Mutations in a nanobody against an SMI1/KNR4 family protein

The target was an SMI1/KNR4 family protein from Actinomycetes, or possibly one domain of it: MMIHLPEGSWWDWDVVEWNAGRLCLGAGHDLSYAHHLELVLTDPVWVSCPAAFQDPVFRDPAPDEVRLLADQLGETPPVVLAFDADAGGARPAACLIAAGRLDILQGAVYRYWRELAAGERLAPGVRPPSA

The starting nanobody, numbered sequentially along its chain, was: EVQLLESGGGLVQPGGSLRLSCAASGFSLRNFSMSWVRQAPGKGPEWVSGITRLNGNTYYADSVKGRFTISRDNSKNTLYLQMNSLRAEDTAVYYCARFPRPDYFDNKGYRGQGTLVTVSS

A model of the two together, with the target as the first chain:
């Protein structure tokens, strides 16, 4: 599926969390400090993307990508997210994720300890300084 | 060894201009996306601008759009930030950073030691 992101500079991306029920991609300007956009894929059943990437170009899945998923999974999942992204190689990485649902969330998620304003969160594993 | 060395900072009056340089060594600048990040006294880091390696697309924080220009000269292995119409709130230490991150488990951009820009009357 081709998605349309909210307005913003979403050029730096990584996998925030991946488990059997959830894949979360975080996006922003410099992920060393924070991300401000999340793509949350619920019940991921196929994941082919780098752990970190830049400048993704979202597109509709190609017919051969749809066929690949149908052949390998026995059906085409409700969400098929396709994109090409810069992962540092000579050519963009072709990426394909299939899941039960996709949600697009905005909001600051900080990757270092700080006091939070309303609506802000800390990334997994960020902890307050020891008391 | 990979090194980034920022220079060109200094004291400047409001409305003035500076050009920051980031000399890269140990890698070819053209093979990496690059950015400028700044940190004002007592504040958290703030992303300023980025330039992509494949297409050369440029991105700017809203606070600097129209005033700052990121560029690179691959033959000199140097990244630049042209800063015009400077304001007091631009006072910060400016760092260049290399992307994509070289370690998937570390997930950090590589950056230099920074150059101080002070905008004051």
């Amino acid at each position: 599926m081709m998605i349309h992101l909210p307005e913003g500079s979403w050029w730096d991306w990584d996998v925030v969390e991946w488990n059997a029920g959830r894949l979360c991609l975080g996006a922003g300007h410099d992920l060393s400090y924070a991300h401000h956009l999340e793509l949350v894929l619920t019940d991921p059943v196929w994941v082919s993307c780098p752990a970190a990437f830049q400048d993704p170009v979202f597109r509709d899945p190609a017919p051969d990508e749809v066929r690949l998923l149908a052949d390998q999974l026995g059906e085409t999942p409700p969400v098929v997210l396709a994109f090409d992204a810069d992962a540092g190689g000579a050519r963009p990485a072709a990426c394909l994720i299939a899941a039960g649902r996709l949600d697009i969330l905005q909001g600051a998620v900080y990757r270092y300890w700080r006091e939070l304003a309303a609506g802000e969160r800390l990334a997994p594993g960020v902890r307050p300084p020891s008391a | 060894e990979v090194q980034l060395l920022e220079s060109g900072g200094g004291l400047v009056q409001p409305g003035g201009s500076l050009r920051l340089s980031c000399a890269a060594s140990g890698f070819s600048l053209r093979n990496f996306s690059m950015s400028w990040v700044r940190q004002a006294p007592g504040k958290g880091p703030e992303w300023v601008s980025g330039i992509t390696r494949l297409n050369g697309n440029t991105y700017y924080a809203d606070s600097v759009k129209g005033r700052f220009t990121i560029s690179r000269d691959n033959s000199k292995n140097t990244l630049y930030l042209q800063m015009n119409s400077l304001r007091a709130e631009d006072t910060a230490v400016y760092y260049c950073a290399r992307f994509p991150r070289p370690d998937y488990f570390d997930n950090k951009g590589y950056r230099g030691q920074g150059t101080l820009v002070t905008v004051s009357s």

Every structure and outcome here came from computation, and none from an assay.

Asn107Gly in the binder was a probable wash for predicted binding. In CDR3, Asn107 had only grazed target Ser32, and the glycine only grazed target Tyr33, so there was apparently little to lose. The starting design remained the running best.

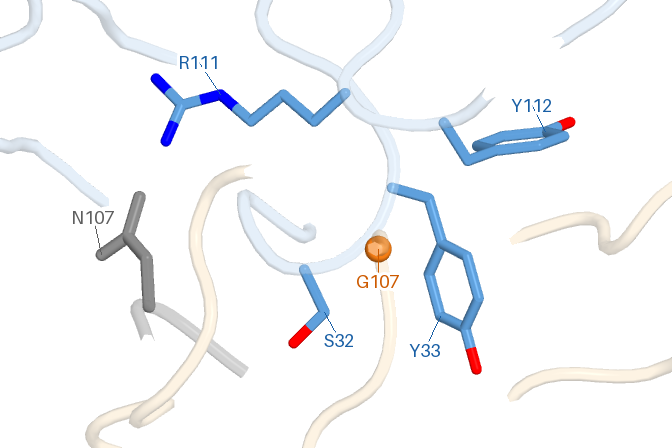
Asn107Gly, with the old binder overlaid on the new pose, the old side chain gray, the new residue orange, and target Ser32, Tyr33, Arg111 and Tyr112 blue. Each close-up shows one of several predicted models, with close polar atoms joined by dashes; the text follows the consensus of the predictions, so the two can differ.

The thing to know about Ser35Ile is that it left the modelled interaction about as strong as before. In CDR1, isoleucine rested against target Trp11, which serine had scarcely reached, and binder Thr52 and Asn55 gained hydrogen bonds to target Asp55. However, framework Pro45 and Trp47 lost their packing on target Tyr33 and Asp30, respectively. Gains and losses may have cancelled, and the mutation was not kept.

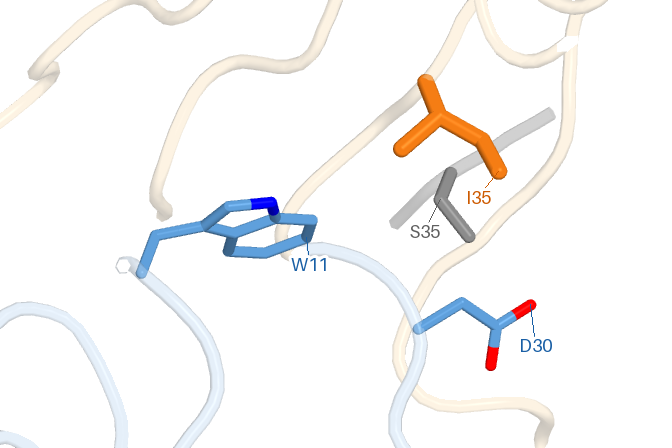
Ser35Ile beside target Trp11 and Asp30.

With Arg53Leu, predicted affinity went down. In CDR2, Arg53 had lain against target Asp86 and Gly88, forming a salt bridge with the aspartate and hydrogen bonds to the backbone of Gly88 and Gly89. A leucine side chain offers neither charge nor hydrogen bond donors, which may explain why this variant could not be placed reliably on the target.

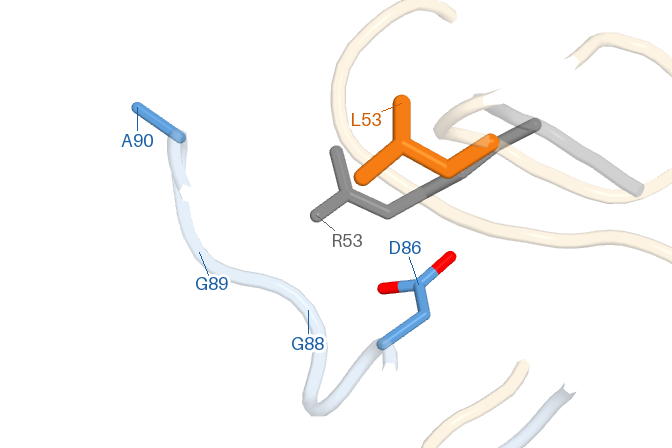
Arg53Leu with target Asp86, Gly88, Gly89 and Ala90.

Arg53Ile was a probable impairment to modelled binding. Again no dependable pose emerged. Two differently branched hydrocarbons had fared alike, suggesting that this acidic, glycine-rich stretch of the target called for the polar tip of arginine. Arg53 stayed.

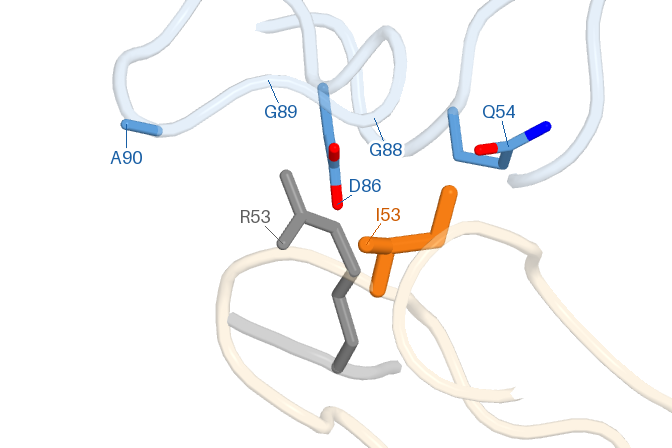
Arg53Ile with target Gln54, Asp86 and Gly88 to Ala90.

The main point about Leu54His with Arg101Val is that the pair greatly weakened the predicted interaction. Binder Leu54 had packed against target Asp86, while Arg101 in CDR3 had only brushed target Ser32. The variant had no trustworthy pose, and this comparison alone could not divide the blame.

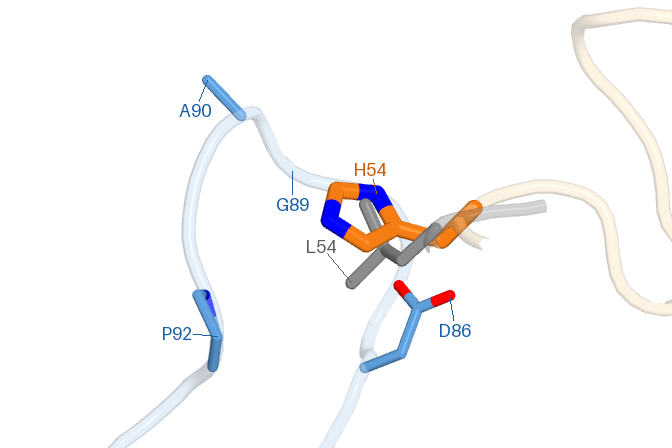
Leu54His with target Asp86, Gly89, Ala90 and Pro92.

For Asp103Ala with Phe105Ile, computed affinity went up. Neither CDR3 position held a steady contact with the target before or after, so the contacts did not explain the gain. Removing a charge and an aromatic ring might have altered the loop's behaviour, but neither mutation could be credited separately. Both entered the running best.

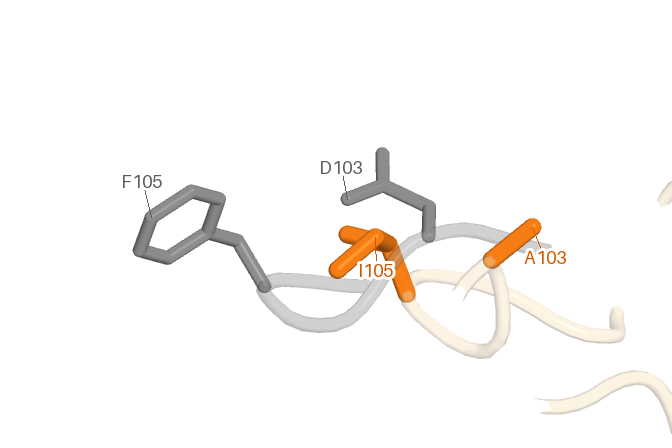
Asp103Ala and Phe105Ile, with the old binder overlaid on the new pose and no target residue near enough to draw.

Phe99Val was a probable improvement in predicted binding. In CDR3, phenylalanine had touched target Trp11, Asp12 and Asp30, whereas valine packed only against Trp11. The smaller side chain plausibly preserved the useful hydrophobic contact without pressing a nonpolar ring against acidic groups that favor water. This variant became the running best.

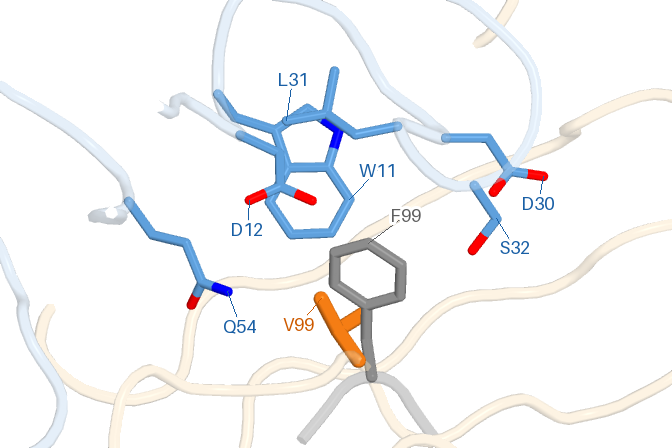
Phe99Val among target residues including Trp11, Asp12 and Asp30.

What mattered about Asp106Leu was that it weakened the modelled interaction. Neither residue made lasting contact with the target, and binder Arg101 even gained a hydrogen bond to the backbone of target Gly88. The contacts left the loss unexplained, and Asp106 was retained.

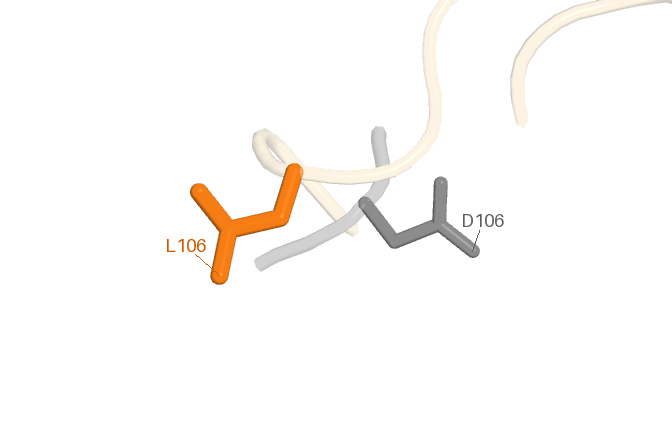
Asp106Leu, with no target residue close enough to show.

With Pro102Gly and Tyr104Pro, predicted affinity stayed about level. Binder Pro102 had nestled against target Ala52 and Ala87, while glycine merely skimmed Ala52. Position 104 had no steady contact in either design. The proline's packing was perhaps dispensable, or its loss was offset by the other mutation. Neither was carried forward.

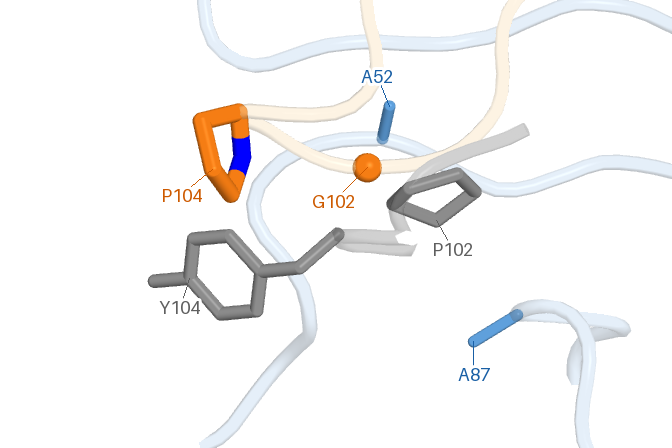
Pro102Gly and Tyr104Pro with target Ala52 and Ala87.

Leu54His alone was a large impairment to predicted binding. Histidine lay against target Asp86 and Pro92, just as leucine did in the running best, so no lost partner accounted for the drop. A flat, polar ring may have fitted this surface less well than a branched aliphatic chain.

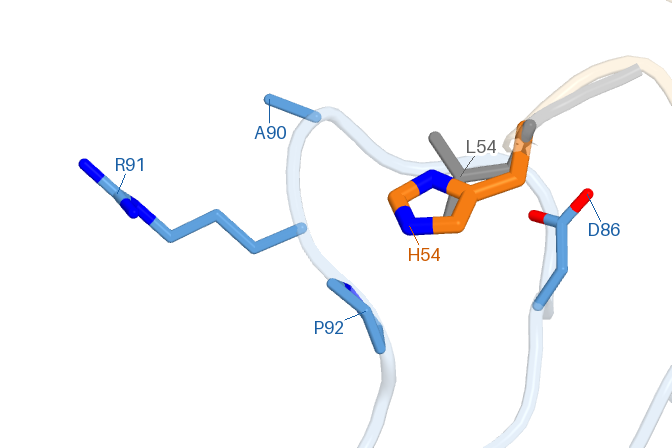
Leu54His with target Asp86, Ala90, Arg91 and Pro92.

The thing to know about Ser33Ile with Pro100Asn is that together they sharply weakened the computed interaction. Target Gln54 had formed hydrogen bonds with binder Ser33 and the backbone of Pro100. Isoleucine kept the serine's contact with target Trp11 and leaned on Gln54 without bonding to it, while asparagine hardly reached Gln54. Binder Arg53 also lost its packing against target Asp86. The missing hydrogen bonds were a likely cause, although neither mutation was isolated.

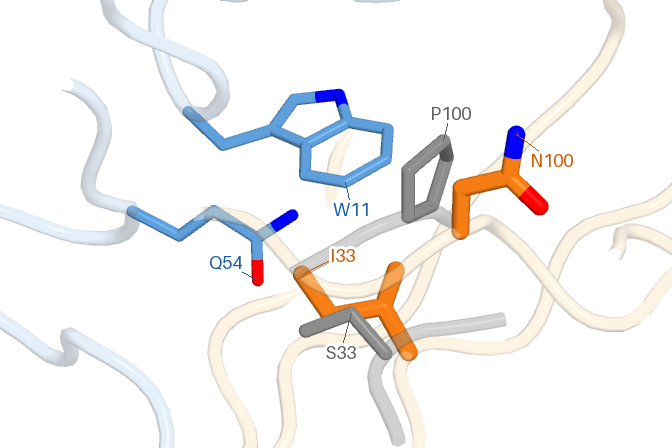
Ser33Ile and Pro100Asn beside target Trp11 and Gln54.

For Val99Phe with Pro102Gly, predicted affinity fell. Phenylalanine met target Trp11 as valine had, but glycine exchanged the proline's packing on target Ala52 and Ala87 for a faint touch of Ala87. Binder Arg101 gained packing against target Gly88. The decline agreed with the earlier preference for valine, though the glycine might have contributed. The running best was unchanged.

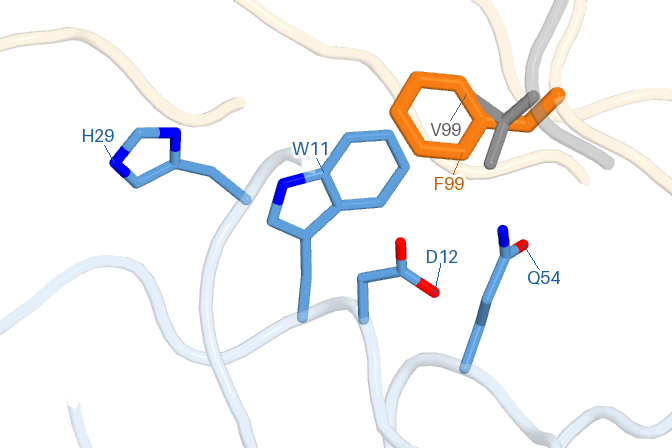
Val99Phe with target Trp11, Asp12, His29 and Gln54.

Met34Phe with Thr52Val was a probable improvement in modelled binding. Binder position 34 barely reached target Trp11 with either side chain. In CDR2, valine gave up the threonine's hydrogen bond to target Asp55, kept its packing against Trp11 and Asp55, and added Asp86. Elsewhere, binder Ser33 settled against target Gln54 and binder Leu54 against target Arg91, while framework Trp47 lost its packing on target Ser9. A closer fit may have outweighed the lost bond, but the credit belonged to the pair, and both joined the running best.

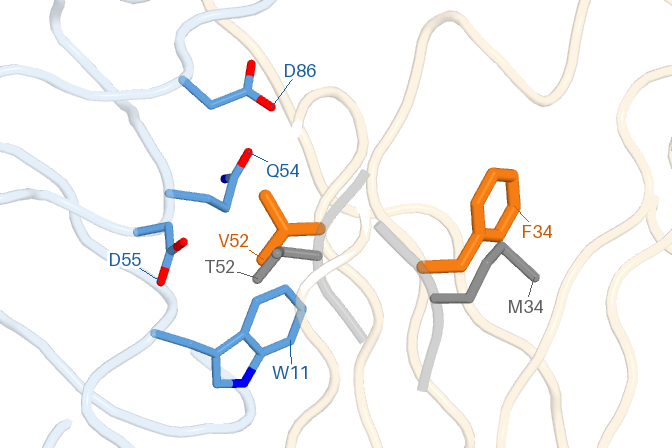
Thr52Val and Met34Phe with target Trp11, Gln54, Asp55 and Asp86.

The main point about Val99Phe, now made alone, is that it greatly weakened the predicted interaction. The ring kept the contact with target Trp11 and added Asp12, and binder Val37 gained packing on target Tyr33. Yet binder Val52, Leu54 and Tyr59 lost their packing against target Asp86, Arg91 and Ser9, respectively. Extra bulk at position 99 seemed to disturb the seating of CDR2, and valine stayed.

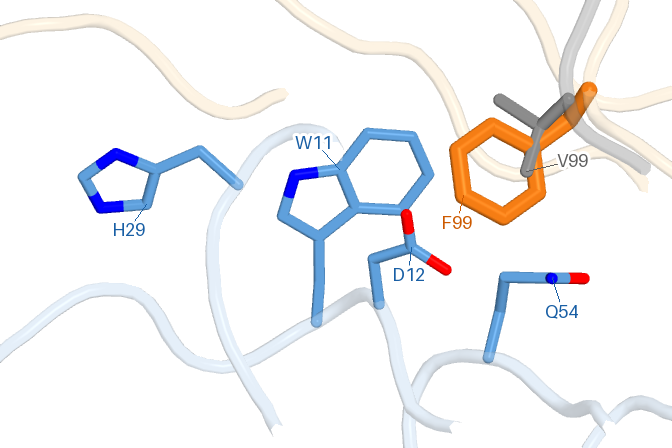
Val99Phe beside target Trp11, Asp12, His29 and Gln54.

With Tyr59Arg and Arg101Thr, computed affinity dropped steeply. Binder Tyr59 had covered target Ser9, Trp11 and Asp55 and formed a hydrogen bond to Asp55, while binder Arg101 had bonded to the backbone of target Gly88. The variant could not be positioned with confidence. Losing either the aromatic ring or the long hydrogen bond donor could have been responsible.

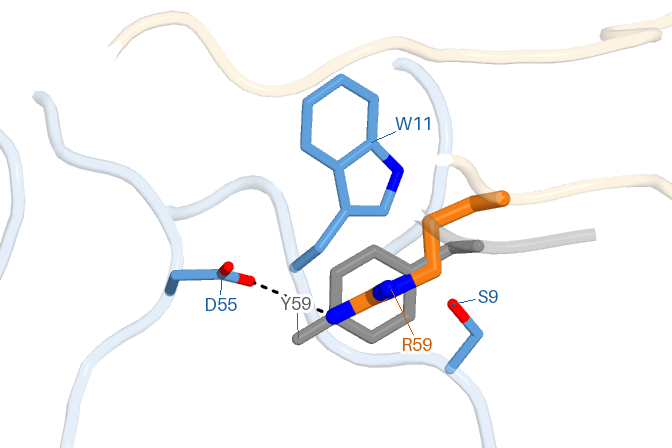
Tyr59Arg with target Ser9, Trp11 and Asp55.

Leu54Tyr was a severe impairment to predicted binding. Tyrosine preserved the leucine's backbone hydrogen bond to target Asp86 and its packing against Asp86, Arg91 and Pro92. The losses lay elsewhere: binder Ser33, Val52 and Tyr59 no longer packed against target Gln54, Asp86 and Asp55, respectively. As with histidine, a ring seemed to suit this site poorly, here perhaps by displacing its neighbours.

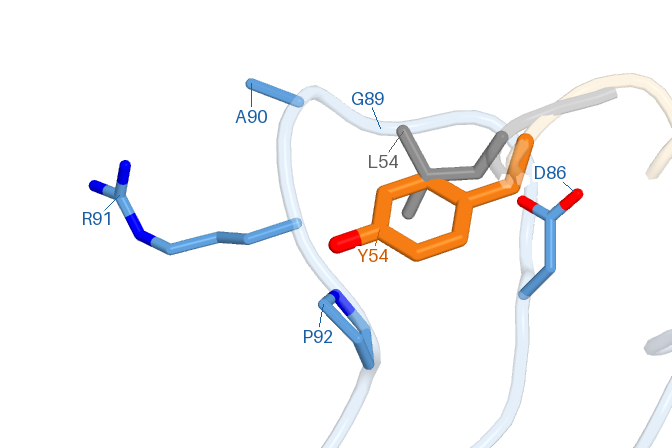
Leu54Tyr with target Asp86 and Gly89 to Pro92.

What mattered about Ser35Trp with Tyr59Trp was that the modelled interaction became far weaker. Both original residues had rested against target Trp11, and the tyrosine's hydroxyl had been available to bond with target Asp55. No reliable pose was found for the variant. Two bulky indoles may have overcrowded the site, but their separate effects were unknown.

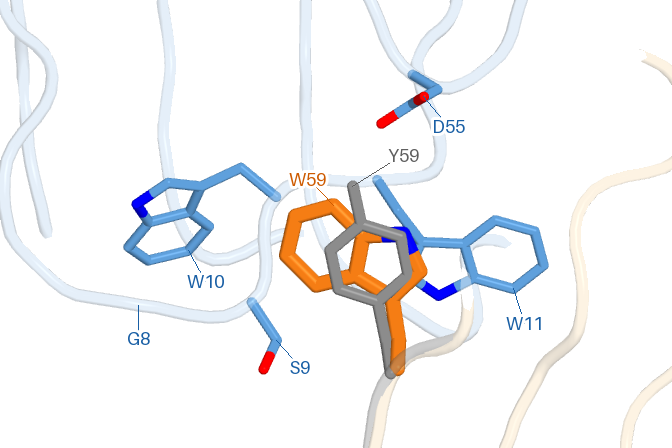
Tyr59Trp with target Gly8 to Trp11 and Asp55.

For Leu54Glu with Tyr59His, predicted affinity went far down. Glutamate kept the backbone hydrogen bond to target Asp86 but lost the leucine's packing against Asp86, Arg91 and Pro92. Histidine still touched target Trp11 and bonded to Asp55, but no longer packed against Ser9 or Asp55. Binder Ser33, Val99 and Pro102 also lost packing on target Gln54, Trp11 and Ala87, respectively. Charge repulsion near target Asp86 and a smaller ring at binder position 59 could each have loosened the interface. Neither mutation was kept.

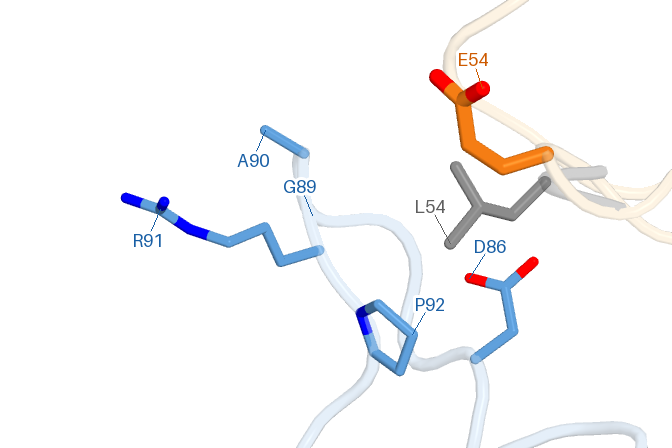
Leu54Glu with target Asp86 and Gly89 to Pro92.

The best design overall carried Met34Phe, Thr52Val, Phe99Val, Asp103Ala and Phe105Ile. It had a confidently modelled interface and was predicted to bind far better than the start. Its sequence was: EVQLLESGGGLVQPGGSLRLSCAASGFSLRNFSFSWVRQAPGKGPEWVSGIVRLNGNTYYADSVKGRFTISRDNSKNTLYLQMNSLRAEDTAVYYCARVPRPAYIDNKGYRGQGTLVTVSS

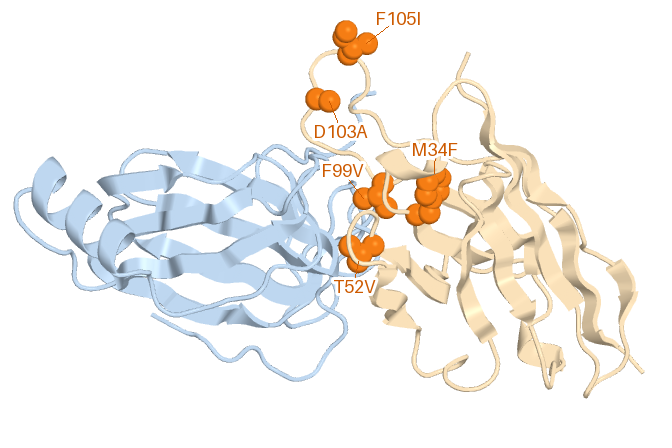
The final complex, with the target pale blue, the binder pale orange and the side chains that differ from the start as orange spheres.

Taken together, the predictions favored a binder that surrounded target Trp11 without crowding it, using Ser33, Ser35, Trp47, Val52, Tyr59 and Val99. Valine was preferred to phenylalanine at position 99, and isoleucine was tolerated at position 35. Polar groups bordered this patch, with binder Ser33 bonding to target Gln54, and binder Asn55, Asn57 and Tyr59 to target Asp55. Framework Pro45 and Arg111 met target Tyr33. Along the target stretch from Asp86 to Pro92, the favored binder residues were a positively charged hydrogen bond donor, Arg53, and an aliphatic neighbour, Leu54, supported by Arg101 and Pro102.

The predictions argued against aliphatic replacements for binder Arg53, rings at position 54 and leucine at position 106, even though the last made no steady contact. On the less direct evidence of paired mutations, they also favored keeping Ser33, Tyr59 and Pro100, adopting Phe34 with Val52 and Ala103 with Ile105, and avoiding an acid at position 54 or tryptophan at position 35.